# Designing a nanobody against RNA 3'-terminal-phosphate cyclase

The target is RNA 3'-terminal-phosphate cyclase (ATP) from Gammaproteobacteria, possibly a single domain of it.

Target sequence: MSAEKVAHQLASEAKRYLASPAAVGEYLADQLILPLALAGDGSFTVAKTSAHLLTNIAVVEQFLPVRFSCEPLDGGYLIQVRG

Starting nanobody, numbered sequentially along the chain: QVQLQESGGGLVQAGGSLRLSCAASERIFSKYTIGWFRQGPGKEREFAAAIRWRDDSTYYADSVKGRFTISRDNDKNTVYLQMNSLKPDDTAVYYCAATRSDSDPEVYFPVMYRYWGQGTQVTVSS

In silico complex, binder last:
């Protein structure tokens, strides 16, 4: 299976999960960054940021033509990607 | 409406100094950490310095420590970046930015910054 096909499958699954109203945990948030960046669209909420999450975003932004935003919410953050 | 406005960029010889200014709206200045990022030719945007609104604590990238000083002027709602001992590698567009975050590690990361200035060019010739 090509890397492009695998990435597309992961991005599709992430979009479906994130359409739910539930905030995602710190561990899942780290795993979603690359799929969302490849999709160029999507968002999720987290209760807190971490150095690992923020570094992951920074690294992905170096390799892909996308930008993330991180907006504070009551009790957490909204992480969004735009391609 | 302009939230952040940089000024003070220009051409300077190696070893020289420049002071950048970031004029902020009162709302931004009073409630946001203000930082400076820079982007050199063909490079990615990188953190240079930041100053917390709460207690004026400062943060610096290792590459600028000892040479750059960030400060606040509360009367003018302005943040300054004093850049001394400039090197050709300091050549970049410098951006002022603001974030609600005021802690480590968040202040180092561009994704945390909501408001961005237009940038001011600093060119250091050898």
């Amino acid at each position: 299976m090509s890397a492009e096909k695998v990435a597309h499958q992961l991005a599709s699954e992430a979009k479906r999960y994130l359409a739910s109203p539930a905030a995602v945990g710190e561990y899942l948030a780290d795993q979603l960054i690359l799929p969302l960046a490849l999709a160029g669209d999507g968002s999720f909420t987290v209760a807190k940021t971490s150095a690992h999450l923020l570094t992951n975003i920074a690294v992905v932004e170096q390799f892909l033509p996308v930008r993330f935003s991180c907006e504070p919410l009551d009790g957490g953050y909204l992480i969004q990607v735009r391609g | 409406q302009v939230q952040l406005q940089e000024s003070g960029g220009g051409l300077v010889q190696a070893g020289g100094s420049l002071r950048l200014s970031c004029a902020a709206s009162e709302r931004i200045f009073s409630k946001y950490t203000i930082g400076w990022f820079r982007q050199g030719p063909g490079k990615e945007r990188e953190f240079a310095a930041a100053i917390r609104w709460r207690d004026d604590s400062t943060y610096y990238a290792d590459s600028v420590k000892g040479r750059f000083t960030i400060s606040r002027d509360n009367d003018k709602n302005t943040v300054y970046l004093q850049m001394n001992s400039l090197k050709p590698d300091d050549t970049a567009v410098y951006y002022c930015a603001a974030t609600r975050s005021d802690s480590d590690p968040e202040v180092y990361f561009p994704v945390m910054y909501r408001y961005w200035g237009q940038g001011t060019q600093v060119t250091v010739s050898s």

All structures here are models, and every effect on binding is a computed estimate that no experiment has checked.

## CDR3 and the target's helix

What happens when the nanobody's CDR3 loop takes Arg100Glu/Phe109Tyr? The calculation strongly disfavors this candidate. In the starting design, Arg100 rests against target Pro72, and Phe109 lies on Leu54, Thr55 and Ala58 of a target helix. The candidate has no reliable binding pose, so either the charge reversal or the added hydroxyl could be responsible.

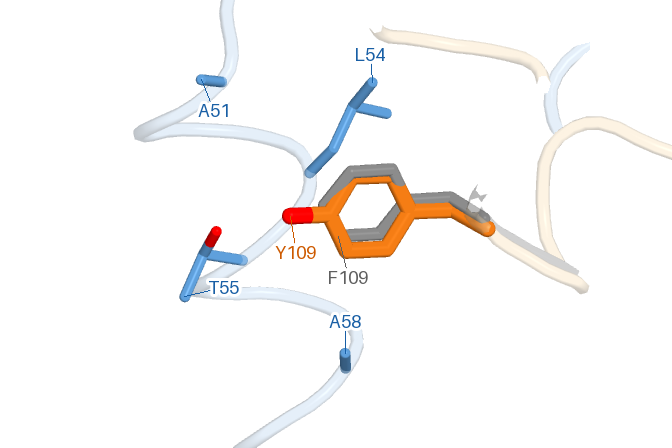
Phe109Tyr beside target Ala51, Leu54, Thr55 and Ala58, with the candidate laid onto the earlier pose (old side chain gray, new one orange, target residues blue). Dashes in these pictures mark polar contacts in a single prediction; the discussion ignores those that don't recur across predictions.

How does Pro105Leu/Phe109Val fare? It is predicted to be highly deleterious. Binder Pro105 touches target Ala51, along the same helix that Phe109 covers. Leucine frees the backbone that proline constrains, and valine offers much less surface than an aromatic ring. Either change could unsettle the loop, and no dependable pose emerges.

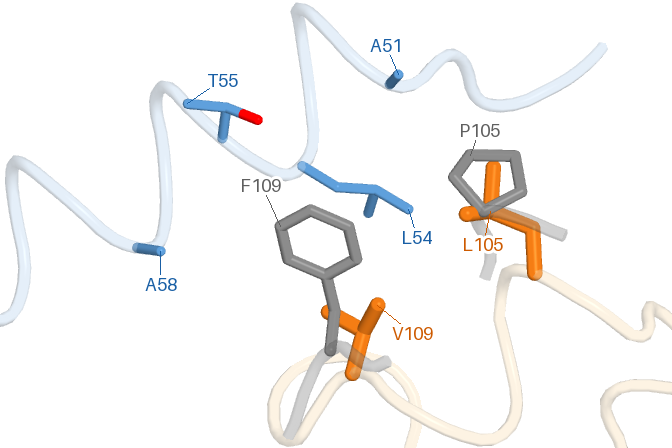
Pro105Leu/Phe109Val near target Ala51, Leu54, Thr55 and Ala58.

What about Pro105Met/Phe109Tyr at the same positions? This pair is favored by the calculation and becomes the parent sequence, the design on which further substitutions are made. Where proline reached only Ala51, the long, flexible Met105 spreads over target Thr49, Ser50, Ala51 and Leu54. Tyr109 gives up target Ala58 but stays on Leu54 and Thr55, adding a hydrogen bond to Thr55. Binder Met112 loses its contact with target Thr49.

Both new side chains plausibly contribute. Since tyrosine is acceptable here, suspicion for the first candidate shifts toward Arg100Glu, although Met105 could be compensating.

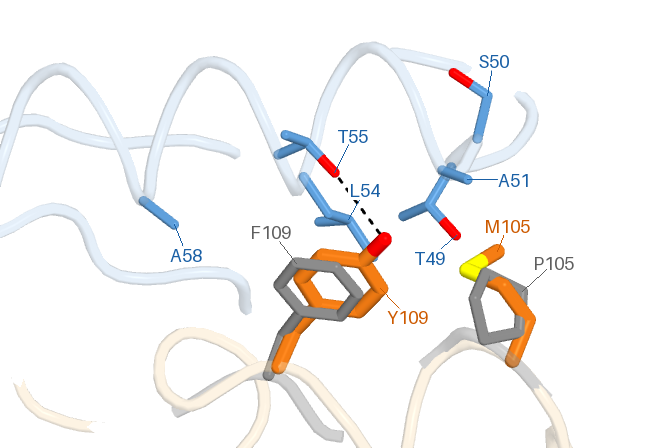
Pro105Met/Phe109Tyr with target Thr49, Ser50, Ala51, Leu54, Thr55 and Ala58.

What do aromatic rings bring in Met105Phe/Met112Phe? The prediction is that they are very harmful. In the parent sequence, Met105 covers the start of the target helix, while Met112 nestles among target Leu54, Cys70 and Tyr77. No credible pose remains with the phenylalanines. A rigid ring may not fit where a methionine can bend, though the pair does not reveal at which site.

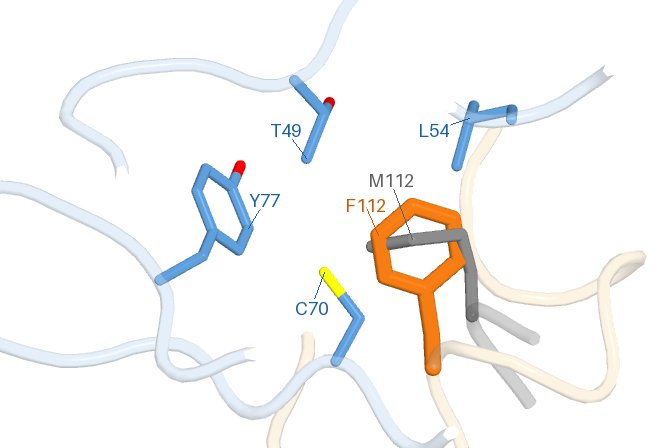
Met112Phe beside target Thr49, Leu54, Cys70 and Tyr77.

## CDR2 and the middle of CDR3

Does Ser57Arg/Pro110His make a difference? It is predicted to be beneficial, and both substitutions enter the parent sequence. Binder position 57, in CDR2, has no stable contact with the target before or after. Pro110 had none either, but His110 forms a hydrogen bond with target Glu61. Histidine can donate such a bond to a carboxylate, which makes it the likelier source of the gain, though it is never tried alone.

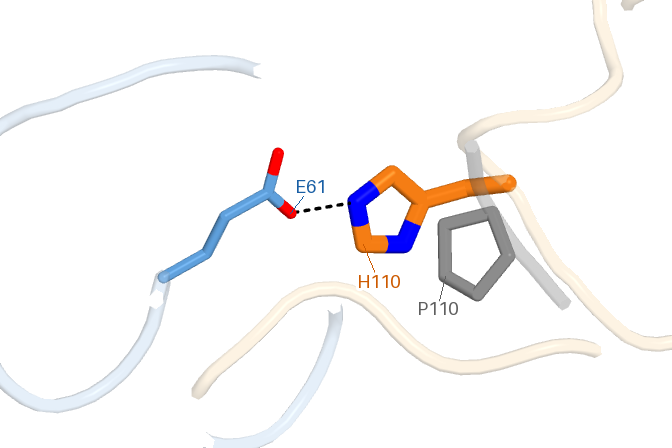
Pro110His next to target Glu61.

How does the interface respond to Glu106Lys/Val111Ser? The calculation disfavors it heavily. Binder Glu106 hydrogen-bonds to target Thr49 and Tyr77 and leans on Leu54 and Tyr77. Val111 touches target Ile57, Phe68, Ser69 and Cys70, and its backbone hydrogen-bonds to that of Cys70, on a target strand. Lysine cannot accept hydrogen bonds as glutamate does, and serine sheds nonpolar surface. The candidate yields no trustworthy pose.

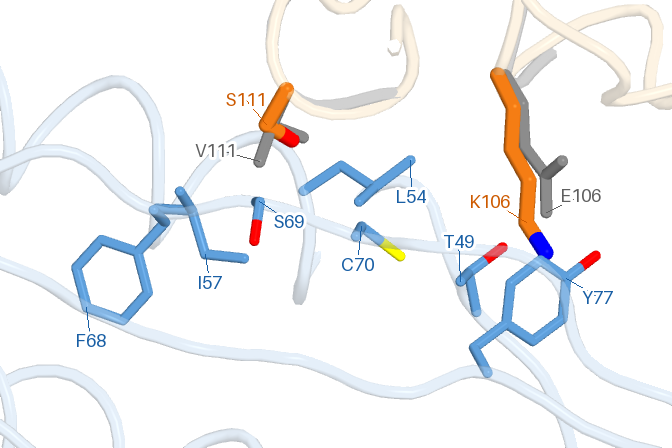
Glu106Lys/Val111Ser laid onto the earlier pose, with target Thr49, Leu54, Ile57, Phe68, Ser69, Cys70 and Tyr77.

And Glu106Leu on its own? This too is predicted to be severely deleterious. Leucine is close to glutamate in size but cannot hydrogen-bond to the hydroxyls of target Thr49 and Tyr77, and the model finds no convincing pose. This isolated substitution suggests that the carboxylate is an anchor, whose loss could also explain the preceding result.

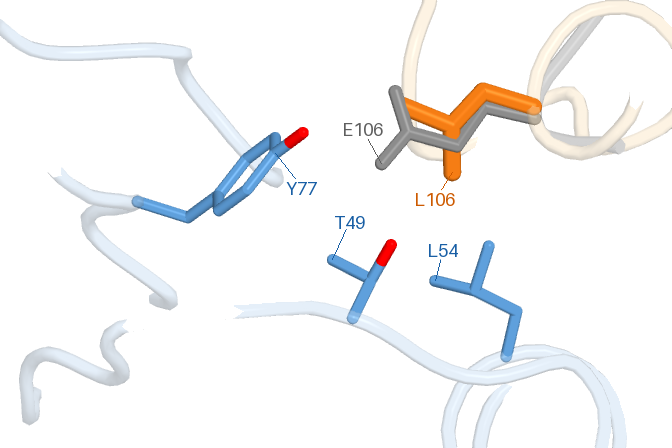
Glu106Leu laid onto the earlier pose, near target Thr49, Leu54 and Tyr77.

## Between the target's helix and strands

Where does Met105Ile/Arg114His lead? It is strongly disfavored by the calculation. Ile105 touches only target Ala51, giving up methionine's reach to Thr49, Ser50 and Leu54. His114 lies against target Glu71 without the salt bridge that arginine made. Elsewhere, binder Met112 regains target Thr49, while Glu106 no longer rests against Tyr77. Both the reduced coverage and the missing charge pair are plausible costs.

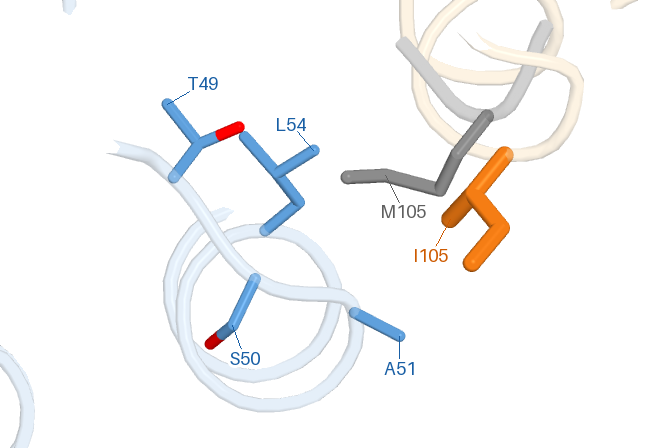
Met105Ile with target Thr49, Ser50, Ala51 and Leu54.

Is the outcome any different for Met105Leu/Val111Ile? This pair is also predicted to be very harmful. Both substitutions look conservative, yet the model can no longer place the nanobody with confidence. Branched leucine may fail to follow methionine's path over target Thr49 and Ser50, or isoleucine may crowd the strand around target Cys70. Without a pose, these remain guesses.

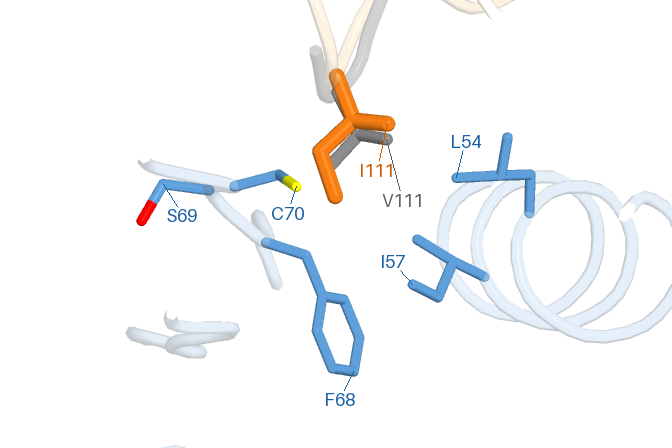
Val111Ile among target Leu54, Ile57, Phe68, Ser69 and Cys70.

What follows from Tyr109Phe/Met112Leu? The calculation disfavors it by a wide margin, and no reliable pose results. Phenylalanine lacks the hydroxyl for a side-chain hydrogen bond to target Thr55, and leucine brings a branch into the space beside target Leu54, Cys70 and Tyr77. The starting design had a pose with Phe109, which casts some suspicion on Leu112 without isolating it.

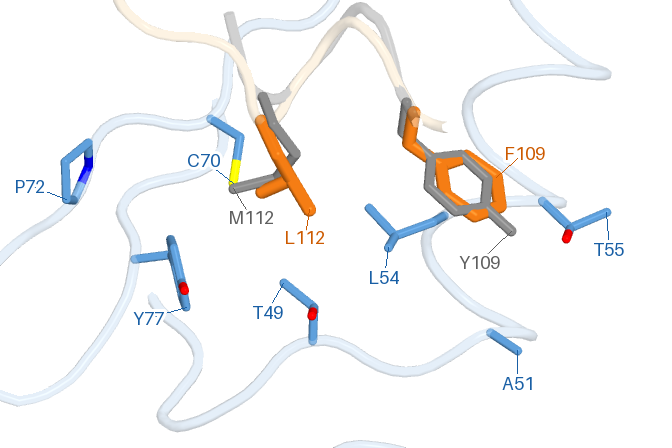
Tyr109Phe/Met112Leu with target Thr49, Ala51, Leu54, Thr55, Cys70, Pro72 and Tyr77.

What does Val111Met do by itself? It is predicted to be highly beneficial and is carried into the parent sequence. Met111 keeps the backbone hydrogen bond to target Cys70 and the contact with Ile57, but trades Phe68 and Ser69 on the strand for Leu54 and Ala58 on the helix. Neighboring Met112 now also reaches target Pro72. A long, unbranched, nonpolar side chain apparently fills the helix face while its backbone stays tied to the strand.

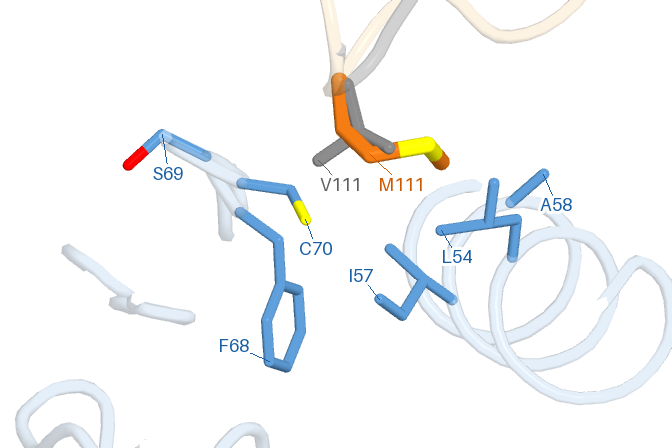
Val111Met among target Leu54, Ile57, Ala58, Phe68, Ser69 and Cys70.

How does Met111Asn compare? The calculation strongly disfavors it. Asn111 retains the backbone bond to target Cys70 and adds hydrogen bonds to Glu61 and the backbone of Phe68, but leaves Leu54, Ile57 and Ala58. The binder also loses packing of Met105 on target Thr49, Tyr109 on Thr55 and His110 on Ala58. New hydrogen bonds seemingly cannot repay the loss of nonpolar contact, perhaps because an amide must shed water to make them.

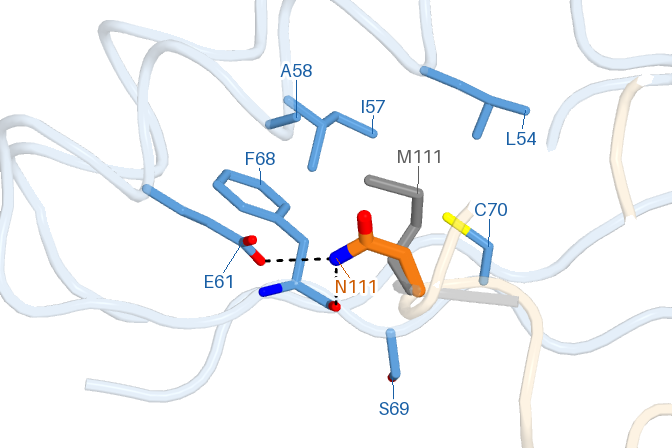
Met111Asn with target Leu54, Ile57, Ala58, Glu61, Phe68, Ser69 and Cys70.

## The flanks and center of CDR3

What comes of Arg100Trp/Arg114Lys? A large harmful effect is predicted. By now binder Arg100 only grazes target Glu71 and Pro72, and Arg114 only brushes Glu71, yet the candidate has no dependable pose. Such light contacts do not explain the result. The arginines may help shape the loop, or tryptophan may simply be too bulky.

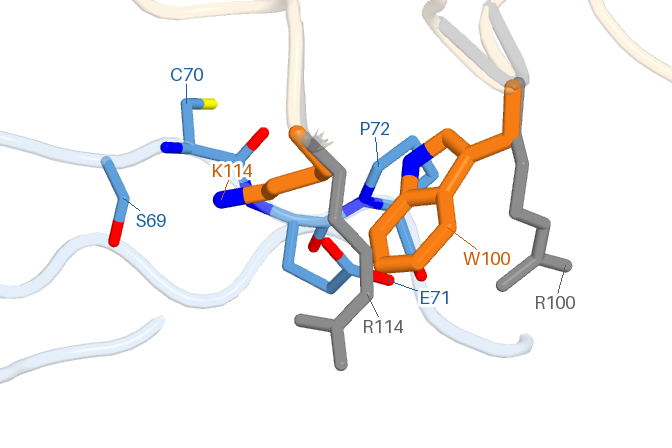
Arg100Trp/Arg114Lys laid onto the earlier pose, near target Ser69, Cys70, Glu71 and Pro72.

How is Met111Gln/Arg114Tyr received? It is predicted to be markedly deleterious. Gln111 keeps target Ile57 and the Cys70 backbone bond, and it touches and hydrogen-bonds to Glu61, but it abandons Leu54 and Ala58. Tyr114 settles against target Glu71 and Pro72. Binder Arg100 and Met112 gain contact with target Pro72 and Thr49, respectively, while Met105 slips off Thr49 and Ser50, and Glu106 loses its hydrogen bond to Tyr77. The pattern echoes Asn111, again suggesting that an amide suits this site poorly, though Tyr114 may share the cost.

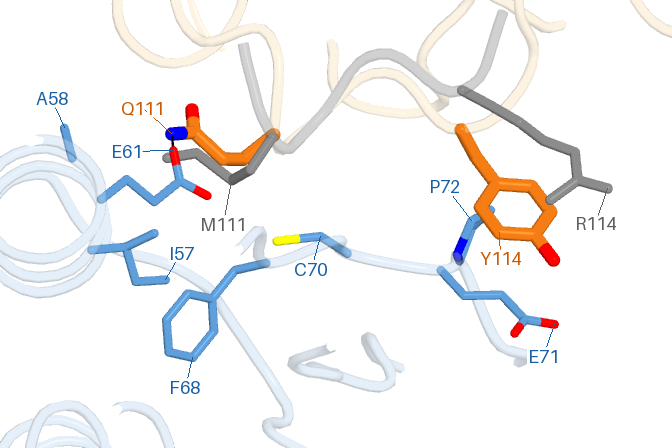
Met111Gln/Arg114Tyr with target Ile57, Ala58, Glu61, Phe68, Cys70, Glu71 and Pro72.

What is the effect of Tyr109Asp/Met112Asp? The calculation weighs heavily against it, and no credible pose is found. Binder Tyr109 covers target Leu54 and Thr55, and Met112 lies among Leu54, Cys70, Pro72 and Tyr77. Short, charged aspartates would probably leave these largely nonpolar surfaces uncovered, and burying them would be costly.

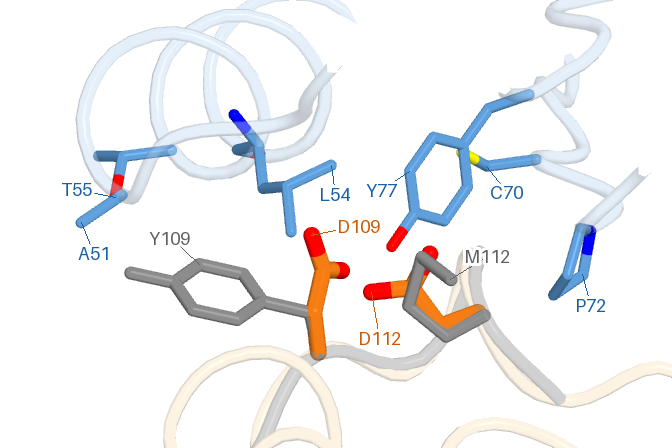
Tyr109Asp/Met112Asp laid onto the earlier pose, with target Ala51, Leu54, Thr55, Cys70, Pro72 and Tyr77.

Where does Tyr109Glu/Arg114Ser stand? It is predicted to be very harmful, again without a reliable pose. Glutamate might accept a hydrogen bond from target Thr55, but it cannot replace a ring lying on Leu54. Serine removes a positive charge near target Glu71. Both changes make the binder more negative beside an already acidic surface, and their effects cannot be separated.

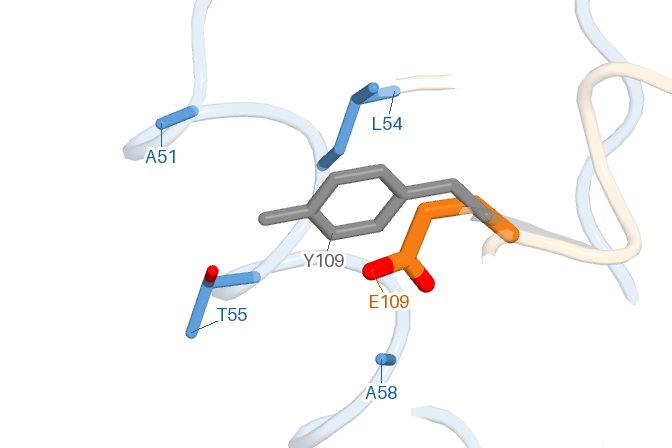
Tyr109Glu near target Ala51, Leu54, Thr55 and Ala58.

## The interface as a whole

The best design carries Ser57Arg/Pro105Met/Phe109Tyr/Pro110His/Val111Met. The calculation strongly favors it over the start, and its interface is modeled with confidence.

Final sequence: QVQLQESGGGLVQAGGSLRLSCAASERIFSKYTIGWFRQGPGKEREFAAAIRWRDDRTYYADSVKGRFTISRDNDKNTVYLQMNSLKPDDTAVYYCAATRSDSDMEVYYHMMYRYWGQGTQVTVSS

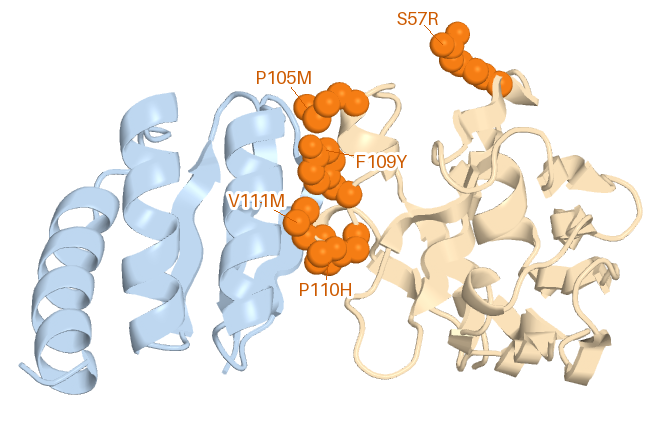
The whole final complex, with the target in pale blue, the binder in pale orange and the side chains that differ from the start as orange spheres.

The predictions favor a CDR3 that wraps target Leu54 in nonpolar side chains and secures the edges with hydrogen bonds. Flexible methionines suit three binder positions: 105 over target Thr49, Ser50, Ala51 and Leu54; 111 against Leu54, Ile57 and Ala58, with its backbone bonded to Cys70; and 112 among Leu54, Cys70, Pro72 and Tyr77. Around them, the models prefer an acceptor, Glu106, for target Thr49 and Tyr77, an aromatic Tyr109 bonded to Thr55, and His110 facing Glu61. Only the preferences at 106 and 111 rest on single substitutions.

Outside CDR3, binder Glu44 touches target Gln62, and binder Arg45 sits near the like-charged target Arg67, but neither position is varied. Binder Arg57 has no demonstrated role.

The predictions argue against removing the carboxylate at binder position 106 or placing polar side chains at 111, even ones that add hydrogen bonds. On the weaker evidence of paired substitutions, they also discourage branched or aromatic replacements for Met105 and Met112, acidic residues at 109 and 112, and replacing Arg100 or Arg114, however lightly these touch the target.